# Side-chain swaps in a minibinder against a DUF4376 domain-containing protein

The target is a DUF4376 domain-containing protein from Enterobacterales.

Target sequence: MKYKNFTLYTPLENIGGVFYLKSDDNIDWYDAQKYFSAKTLKIAYDSDGIICIADTDASAIWPINLSVSEISPENVPENFTISEKWHWDGEHIISTVTLDIAKKNKVEAIKKQRNFITYDYIIIDSHHFHSDANSRIQQMSLTKLSYQNQIPIGMMWQTKNNGLIPMTNEIARKFESVTMDHDIRLFANAQRHIAAVEALDDIQSVLDYDYSTGWQP

Starting binder sequence: SEREELRAAWRRLVERVMESDDREEKRRALERAREVLEEYAERFPGDTEVIRKLRQQVKGYRNELAR

Backbone model:
């Protein structure tokens, strides 16, 4: 059983001095207690899924502004304690320390992948030009020459995919803008992957998050 | 009536438990509420549904304050 967001209310027939709660589905808390199994753990959690109260006796819970769910004892983590911060994902009790560590590790992996792609190559006219730091320095020199039309006719340049090609003034003028667009796009793609990871609410989804796509070669 | 006075005293104390920013004030208000509940239970033992609900609320707030 689960009930969402109990809030204070006054029923038509009420006992003076007694406080009452009802769920979003209009179920009274004193009535809802009857539908839980006696053997399950009842957890009360906020809108972010943070578990605030836990007890096997539902009558020991006063879930003001909280949702309540029950979980079978075999699915309760062995080290679960309310004194630590635990998260409810709708099915499982998850340690937020372990979830935070998994997210941190995945974010670091995403940043490493962005950095690798950033310094691998850029594409101009279907040619893959190296984009490592040394190559970028050489490309700045070519760009300066190109503005004065001073790239020698017949000068050859190594690419990653097409071997040696003629370096032209037209190609050399593109390095600066293409590299800037490349770097800006990869930063944005990394931020999108990071935001997607940070939005996940269970460890397995974080571990399984696939960031091998969603980059431009 | 004495019944109504005890219920009003209960309500004021539980409101203090809910509204206070001070954990020790909450604890004191809850202990006072428990004392009012036990006096109510002594004087009006036939009010079994009231007593049961008030005991559930004391138990719930005690558990909340133990966190």
């Amino acid at each position: 059983m689960k009930y969402k967001n109990f809030t204070l209310y006054t029923p038509l027939e009420n006992i003076g001095g007694v406080f009452y709660l009802k769920s979003d589905d209009n179920i009274d808390w004193y009535d809802a207690q009857k539908y839980f199994s006696a053997k399950t753990l009842k957890i009360a959690y906020d809108s972010d899924g943070i578990i605030c109260i836990a007890d096997t006796d539902a009558s020991a819970i006063w879930p003001i502004n909280l949702s309540v769910s029950e979980i079978s004892p075999e699915n309760v983590p062995e080290n679960f304690t309310i004194s630590e911060k635990w998260h409810w994902d709708g099915e499982h009790i998850i340690s937020t320390v372990t979830l935070d560590i998994a997210k941190k590790n995945k974010v670091e992996a995403i940043k490493k992948q962005r950095n690798f792609i950033t310094y691998d190559y850029i594409i101009i006219d279907s040619h893959h030009f190296h984009s490592d730091a040394n190559s970028r320095i050489q490309q700045m020199s070519l760009t300066k020459l190109s503005y004065q039309n001073q790239i020698p006719i017949g000068m050859m340049w190594q690419t990653k995919n097409n071997g040696l090609i003629p370096m032209t003034n037209e190609i050399a003028r593109k390095f600066e803008s293409v590299t800037m667009d490349h770097d800006i796009r990869l930063f944005a793609n990394a931020q999108r992957h990071i935001a997607a990871v940070e939005a996940l609410d269970d460890i397995q989804s974080v571990l399984d998050y696939d960031y091998s796509t969603g980059w431009q070669p | 009536s004495e019944r109504e006075e005890l219920r009003a005293a209960w309500r004021r104390l539980v409101e203090r438990v809910m509204e206070s920013d001070d954990r020790e004030e909450k604890r004191r208000a809850l202990e006072r509420a428990r004392e009012v509940l036990e006096e109510y239970a002594e004087r009006f033992p036939g009010d079994t549904e009231v007593i049961r609900k008030l005991r559930q609320q004391v138990k719930g707030y005690r558990n909340e304050l133990a966190r």

All structures and binding changes described here are computed, and none is confirmed by measurement.

## Round 1: K59Y+N63T

Introduced into the starting binder, K59Y+N63T produces a predicted loss in binding. Both positions lie in binder helix 3. Tyrosine keeps the lysine's packing against target A60 but cannot form its salt bridge to target D57. Threonine gives up the asparagine's hydrogen bond to the A60 backbone and only grazes target I53 and A60. Either swap could be responsible, and the starting sequence remains the working design.

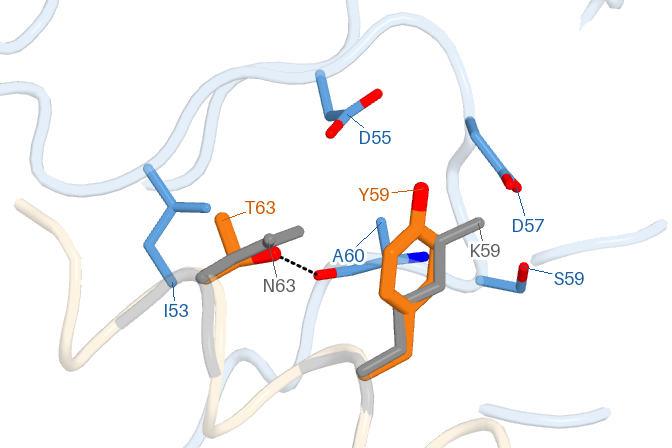
K59Y+N63T near target I53, D57 and A60, with old side chains in gray, new ones in orange and target residues in blue. These views use one predicted model apiece and draw its polar contacts as dashes; a bond that most other predictions lack is treated as absent in the text.

## Round 2: V14I

For V14I, the computed binding is essentially unaltered. Valine and isoleucine at this helix 1 position both rest against F19, an aromatic loop residue of the target. The extra carbon finds no new partner, and valine stays.

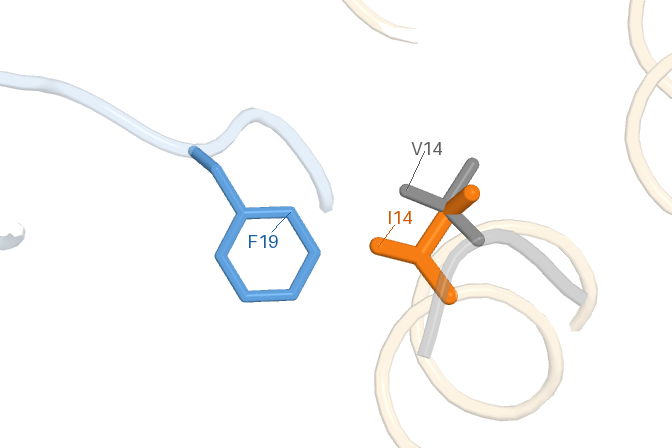
V14I beside target F19.

## Round 3: E64L

Owing to E64L, the complex is predicted to strengthen. The glutamate in helix 3 has no lasting contact with the target, whereas leucine packs against I53 on a target strand. A nonpolar side chain probably suits this neighbor better than a carboxylate, which is costly to remove from water. Although binder R11 loses its packing on target G17, E64L enters the working design.

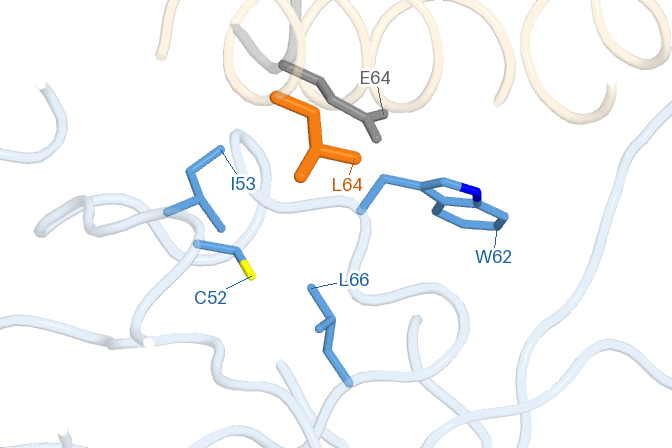
E64L with target C52, I53, W62 and L66.

## Round 4: Q56H

Per the model, binding after Q56H falls below that of the working design. The glutamine in helix 3 hydrogen-bonds to target Q33 and lies against target Y30 and S59. Histidine engages S59 alone, through packing and hydrogen bonds. Elsewhere, binder R11 regains target G17 and binder K59 loses its salt bridge. The flexible amide may span these helical target residues better than a rigid ring, and Q56 is kept.

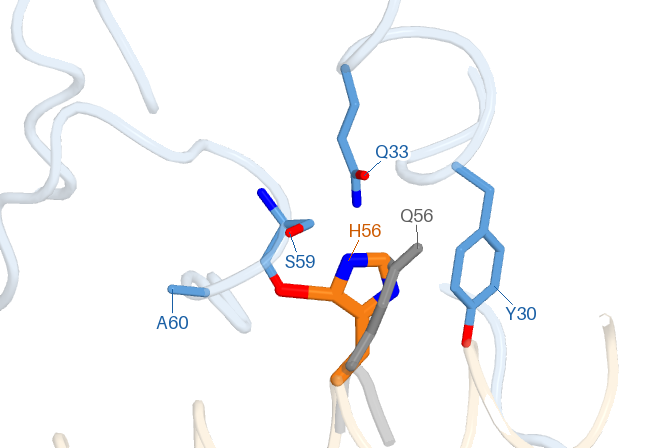
Q56H among target Y30, Q33, S59 and A60.

## Round 5: Q57I+K59R

In the working design, Q57I+K59R produces a large predicted gain in binding. Isoleucine gives up the glutamine's hydrogen bonds to target Y30 and the F19 backbone but still packs against target F19 and W62. Arginine reproduces the lysine's contacts with target D57 and A60.

Helix 1 contacts also rearrange: binder W10 trades its hydrogen bond to the target G17 backbone for packing on F19, while binder R11 bonds to and packs on G17. Binder R7 and L54 lose their packing on target G16 and V18, respectively. A nonpolar residue between aromatic rings is a plausible source of the gain, but this round cannot separate the swaps. Both are carried forward.

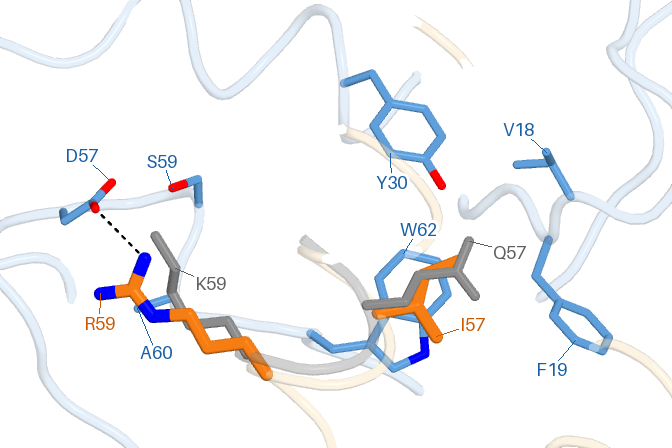
Q57I+K59R with target F19, Y30, D57, A60 and W62.

## Round 6: I57F

The calculation for I57F gives about the same binding. Phenylalanine keeps target W62 but loses F19. Binder W10 returns from F19 to target G17, binder R11 lets go of G17, and binder L54 regains target V18. These exchanges may balance out, and isoleucine stays.

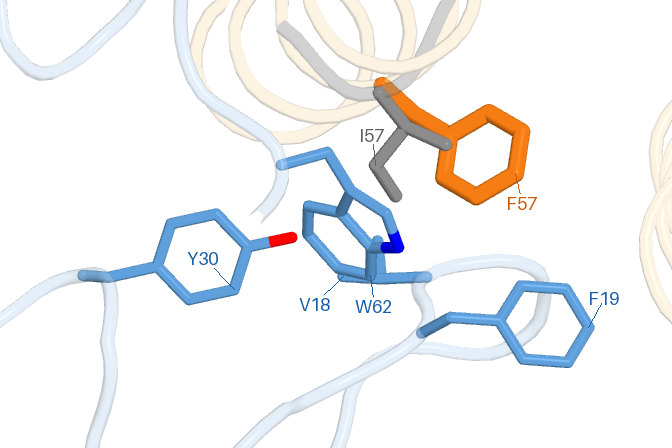
I57F with target V18, F19, Y30 and W62.

## Round 7: R11Y

With R11Y, the modelled complex holds much as before. The arginine in helix 1 packs on target G17 and F19 and hydrogen-bonds to the backbone of target G17 and V18. Tyrosine preserves only the packing, so those bonds appear dispensable when a broad ring takes the arginine's place. The working design keeps R11.

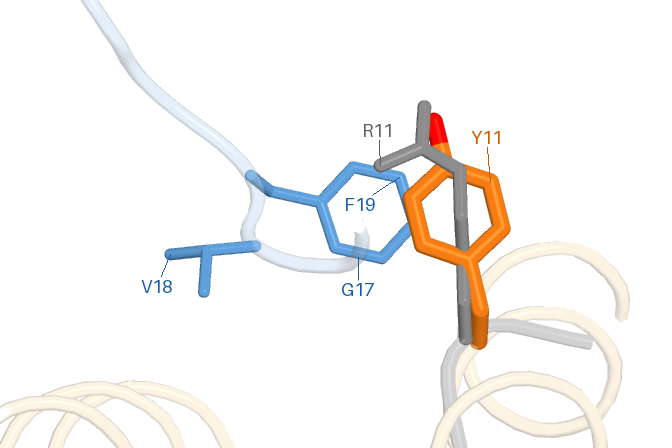
R11Y against target G17, V18 and F19.

## Round 8: I57M+R59A

Predicted binding after I57M+R59A moves downward. Methionine contacts target F19 and W62, as isoleucine does, while alanine loses the salt bridge to target D57 and scarcely reaches A60. Binder W10 again leaves F19 for G17, and binder R11 loses G17. The cost could lie in methionine's flexibility, alanine's small surface or both. Neither swap is retained.

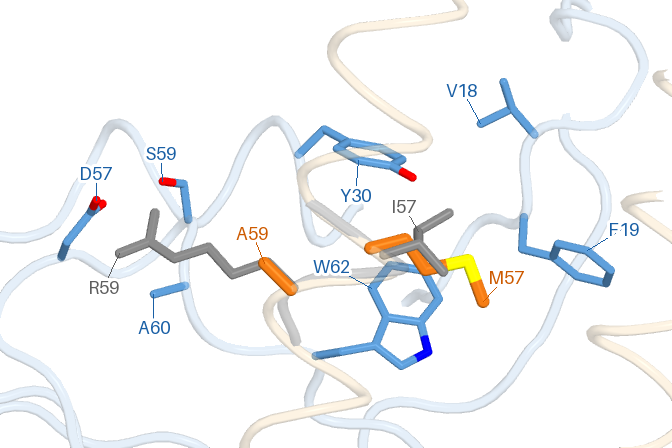
I57M+R59A with target F19, D57, A60 and W62.

## Round 9: K53W

Placed in the working design, K53W produces no net change in predicted binding. The lysine in helix 3 lies against target V18 and Y30, presumably through its hydrocarbon stem. Tryptophan keeps Y30 and exchanges V18 for target Y20, while binder R7 settles on target I15. A positive charge seems unnecessary here, but the ring offers no clear advantage, and lysine stays.

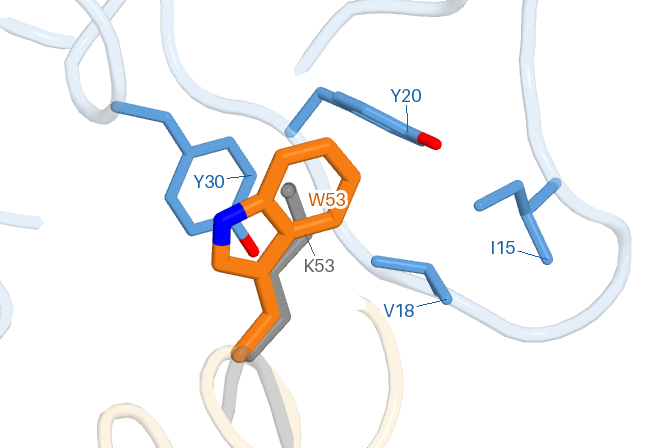
K53W with target V18, Y20 and Y30.

## Round 10: V50I+K53E

The computed result for V50I+K53E is much weaker binding. In helix 3, isoleucine keeps the valine's contact with target I15 and adds V18. Glutamate, however, makes only glancing contact with target I15, V18 and Y30, and binder R11 loses G17. Since both lysine and tryptophan pack well at position 53, a shorter, acidic side chain on this largely nonpolar patch is the likelier cause, although crowding by I50 cannot be excluded. The pair is discarded.

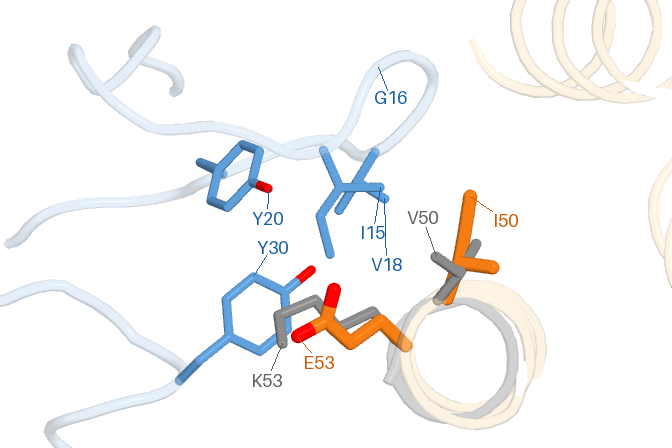
V50I+K53E with target I15, V18 and Y30.

## Round 11: R7Q+R59K

Under R7Q+R59K, the complex is expected to remain about as stable. In helix 1, R7 only skims target I15 and G16, whereas glutamine packs on target G16 and G17 and hydrogen-bonds to the G16 backbone. Lysine keeps the arginine's contacts with target D57 and A60. Binder W10 shifts from F19 to G17, and binder R11 loses its bond to G17.

The tolerance of lysine suggests that Q57I supplies most of the gain in round 5, though R7Q could mask a difference. The working design is unchanged.

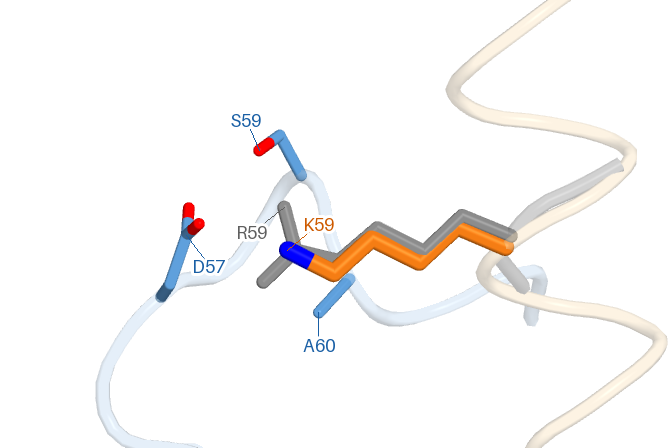
R59K with target D57, S59 and A60.

## Round 12: R59I

According to the model, R59I moves binding neither up nor down. Isoleucine packs against target A60 but forms no salt bridge to target D57. That ion pair therefore appears optional, and its loss alone is unlikely to explain rounds 1, 4 and 8. Arginine is retained.

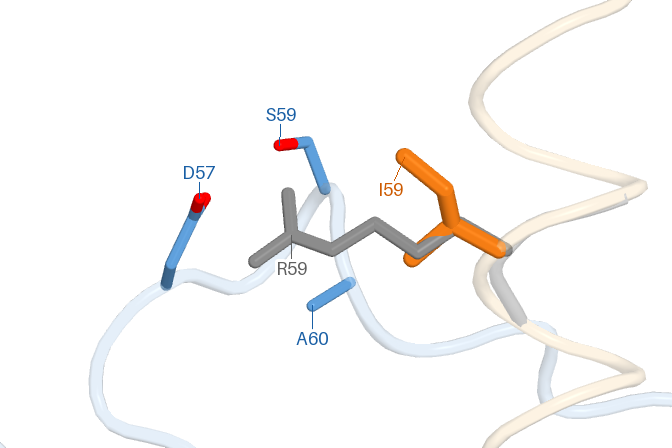
R59I with target D57, S59 and A60.

## Round 13: E15L+N63I

Added to the working design, E15L+N63I leaves predicted binding about level. Leucine in helix 1 packs on target F19, as glutamate does. Isoleucine replaces the asparagine's hydrogen bond to the target A60 backbone with packing on A60. Meanwhile, binder R7 gains target I15, and binder Y61 trades packing on target I64 for a hydrogen bond to target W62. Neither polar group seems essential, unless the swaps offset each other, and neither swap is adopted.

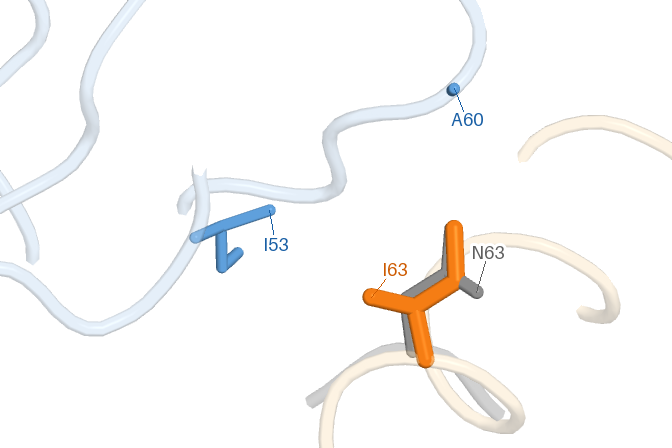
N63I with target I53 and A60.

## Round 14: R7K

Computed binding for R7K is effectively unaltered. Lysine packs on target G16, which arginine only brushes. Binder L54 gains target V18, while binder R11 loses its packing on G17. Together with round 11, this suggests that closer contact from position 7 adds little, and arginine stays.

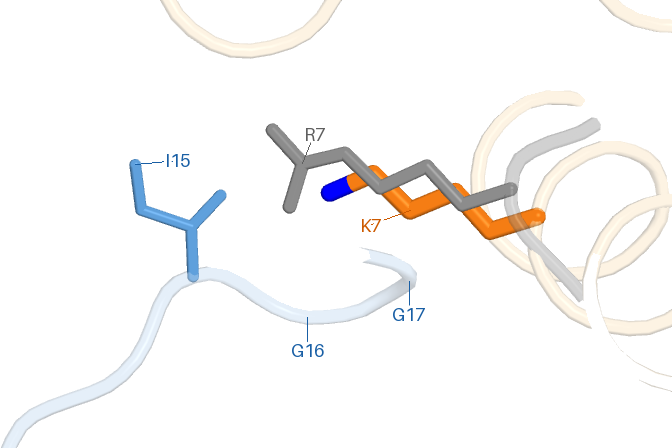
R7K with target I15, G16 and G17.

## Round 15: R11L

Owing to R11L, the modelled complex weakens. Leucine still packs on target G17 and F19 but cannot hydrogen-bond to the loop backbone, and binder L64 loses target I53. Tyrosine lacks the same bonds without penalty, so their absence is an incomplete explanation. The longer, planar side chains of arginine and tyrosine may cover the loop better, or the lost I53 contact may matter. R11 is kept.

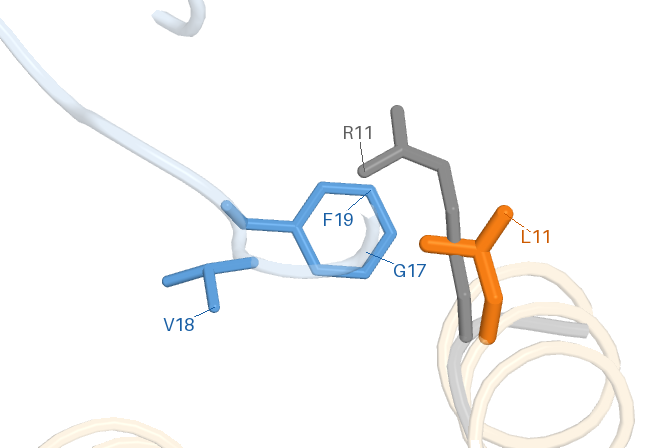
R11L against target G17, V18 and F19.

## Round 16: Y61M

In the model, binding after Y61M neither rises nor falls appreciably. The tyrosine in helix 3 packs on target W62 and I64. Methionine keeps only W62, and binder R7 gains target I15. A flexible nonpolar chain apparently serves as well as a ring against this tryptophan. Tyrosine remains in the working design.

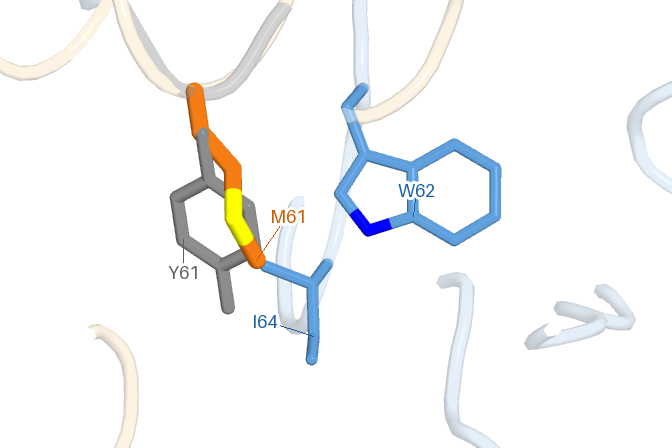
Y61M with target W62 and I64.

## Round 17: V14Y+I57V

Introduced into the working design, V14Y+I57V produces a large predicted loss in binding. Tyrosine keeps the valine's contact with target F19 and adds a hydrogen bond to target W62, while the shorter residue at position 57 retains W62 but loses F19. Binder E15 also loses F19, and binder R11 loses its bond to G17.

Phenylalanine at position 57 gives up F19 without penalty, so that contact alone seems insufficient as an explanation. The bulky tyrosine may disturb packing around F19, valine may underfill its site, or both. The swaps are not kept.

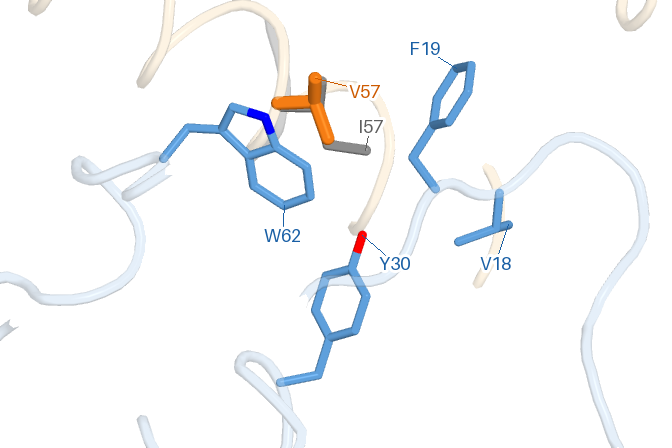
I57V with target V18, F19, Y30 and W62.

## The design carrying Q57I+K59R+E64L

The best design overall combines the swaps of rounds 3 and 5. It is predicted to bind far better than the starting sequence, and its interface is modelled with confidence.

Final binder sequence: SEREELRAAWRRLVERVMESDDREEKRRALERAREVLEEYAERFPGDTEVIRKLRQIVRGYRNLLAR

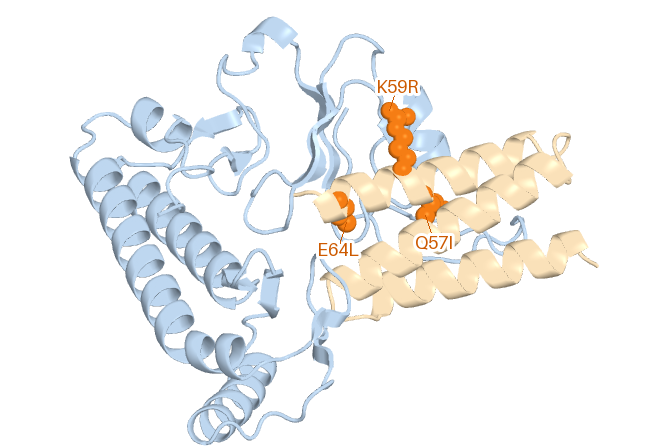
The whole final complex, with the target in pale blue, the binder in pale orange and the side chains of Q57I+K59R+E64L as orange spheres.

## What the predictions favor

The predictions favor nonpolar packing around target F19 and W62. Binder W10, R11, V14, E15 and M18 gather around F19, I57 touches both rings, and Y61 covers W62. Position 57 suits isoleucine or phenylalanine, position 14 valine or isoleucine, and position 61 tyrosine or methionine. Position 11 accepts arginine or tyrosine but fares worse with leucine.

On one flank, leucine at binder position 64 is preferred to glutamate against target I53, and binder R67 packs on target C52 and I82. On the other, binder V50 rests on target I15, and position 53 suits a side chain large enough to lie on target Y30, such as lysine or tryptophan. Glutamine at binder position 56, which reaches target Q33, is favored over histidine.

Position 59 accepts arginine, lysine or isoleucine against target A60, with no apparent need for a salt bridge, and positions 7, 15 and 63 tolerate the swaps R7K and E15L+N63I. The combinations to avoid are above all V50I+K53E and V14Y+I57V, followed by K59Y+N63T and I57M+R59A, although no single swap is isolated as the cause in any of them. Overall, the predicted gains accompany well-fitted aliphatic side chains on hydrophobic target residues, whereas added hydrogen bonds alone give no assurance of improvement.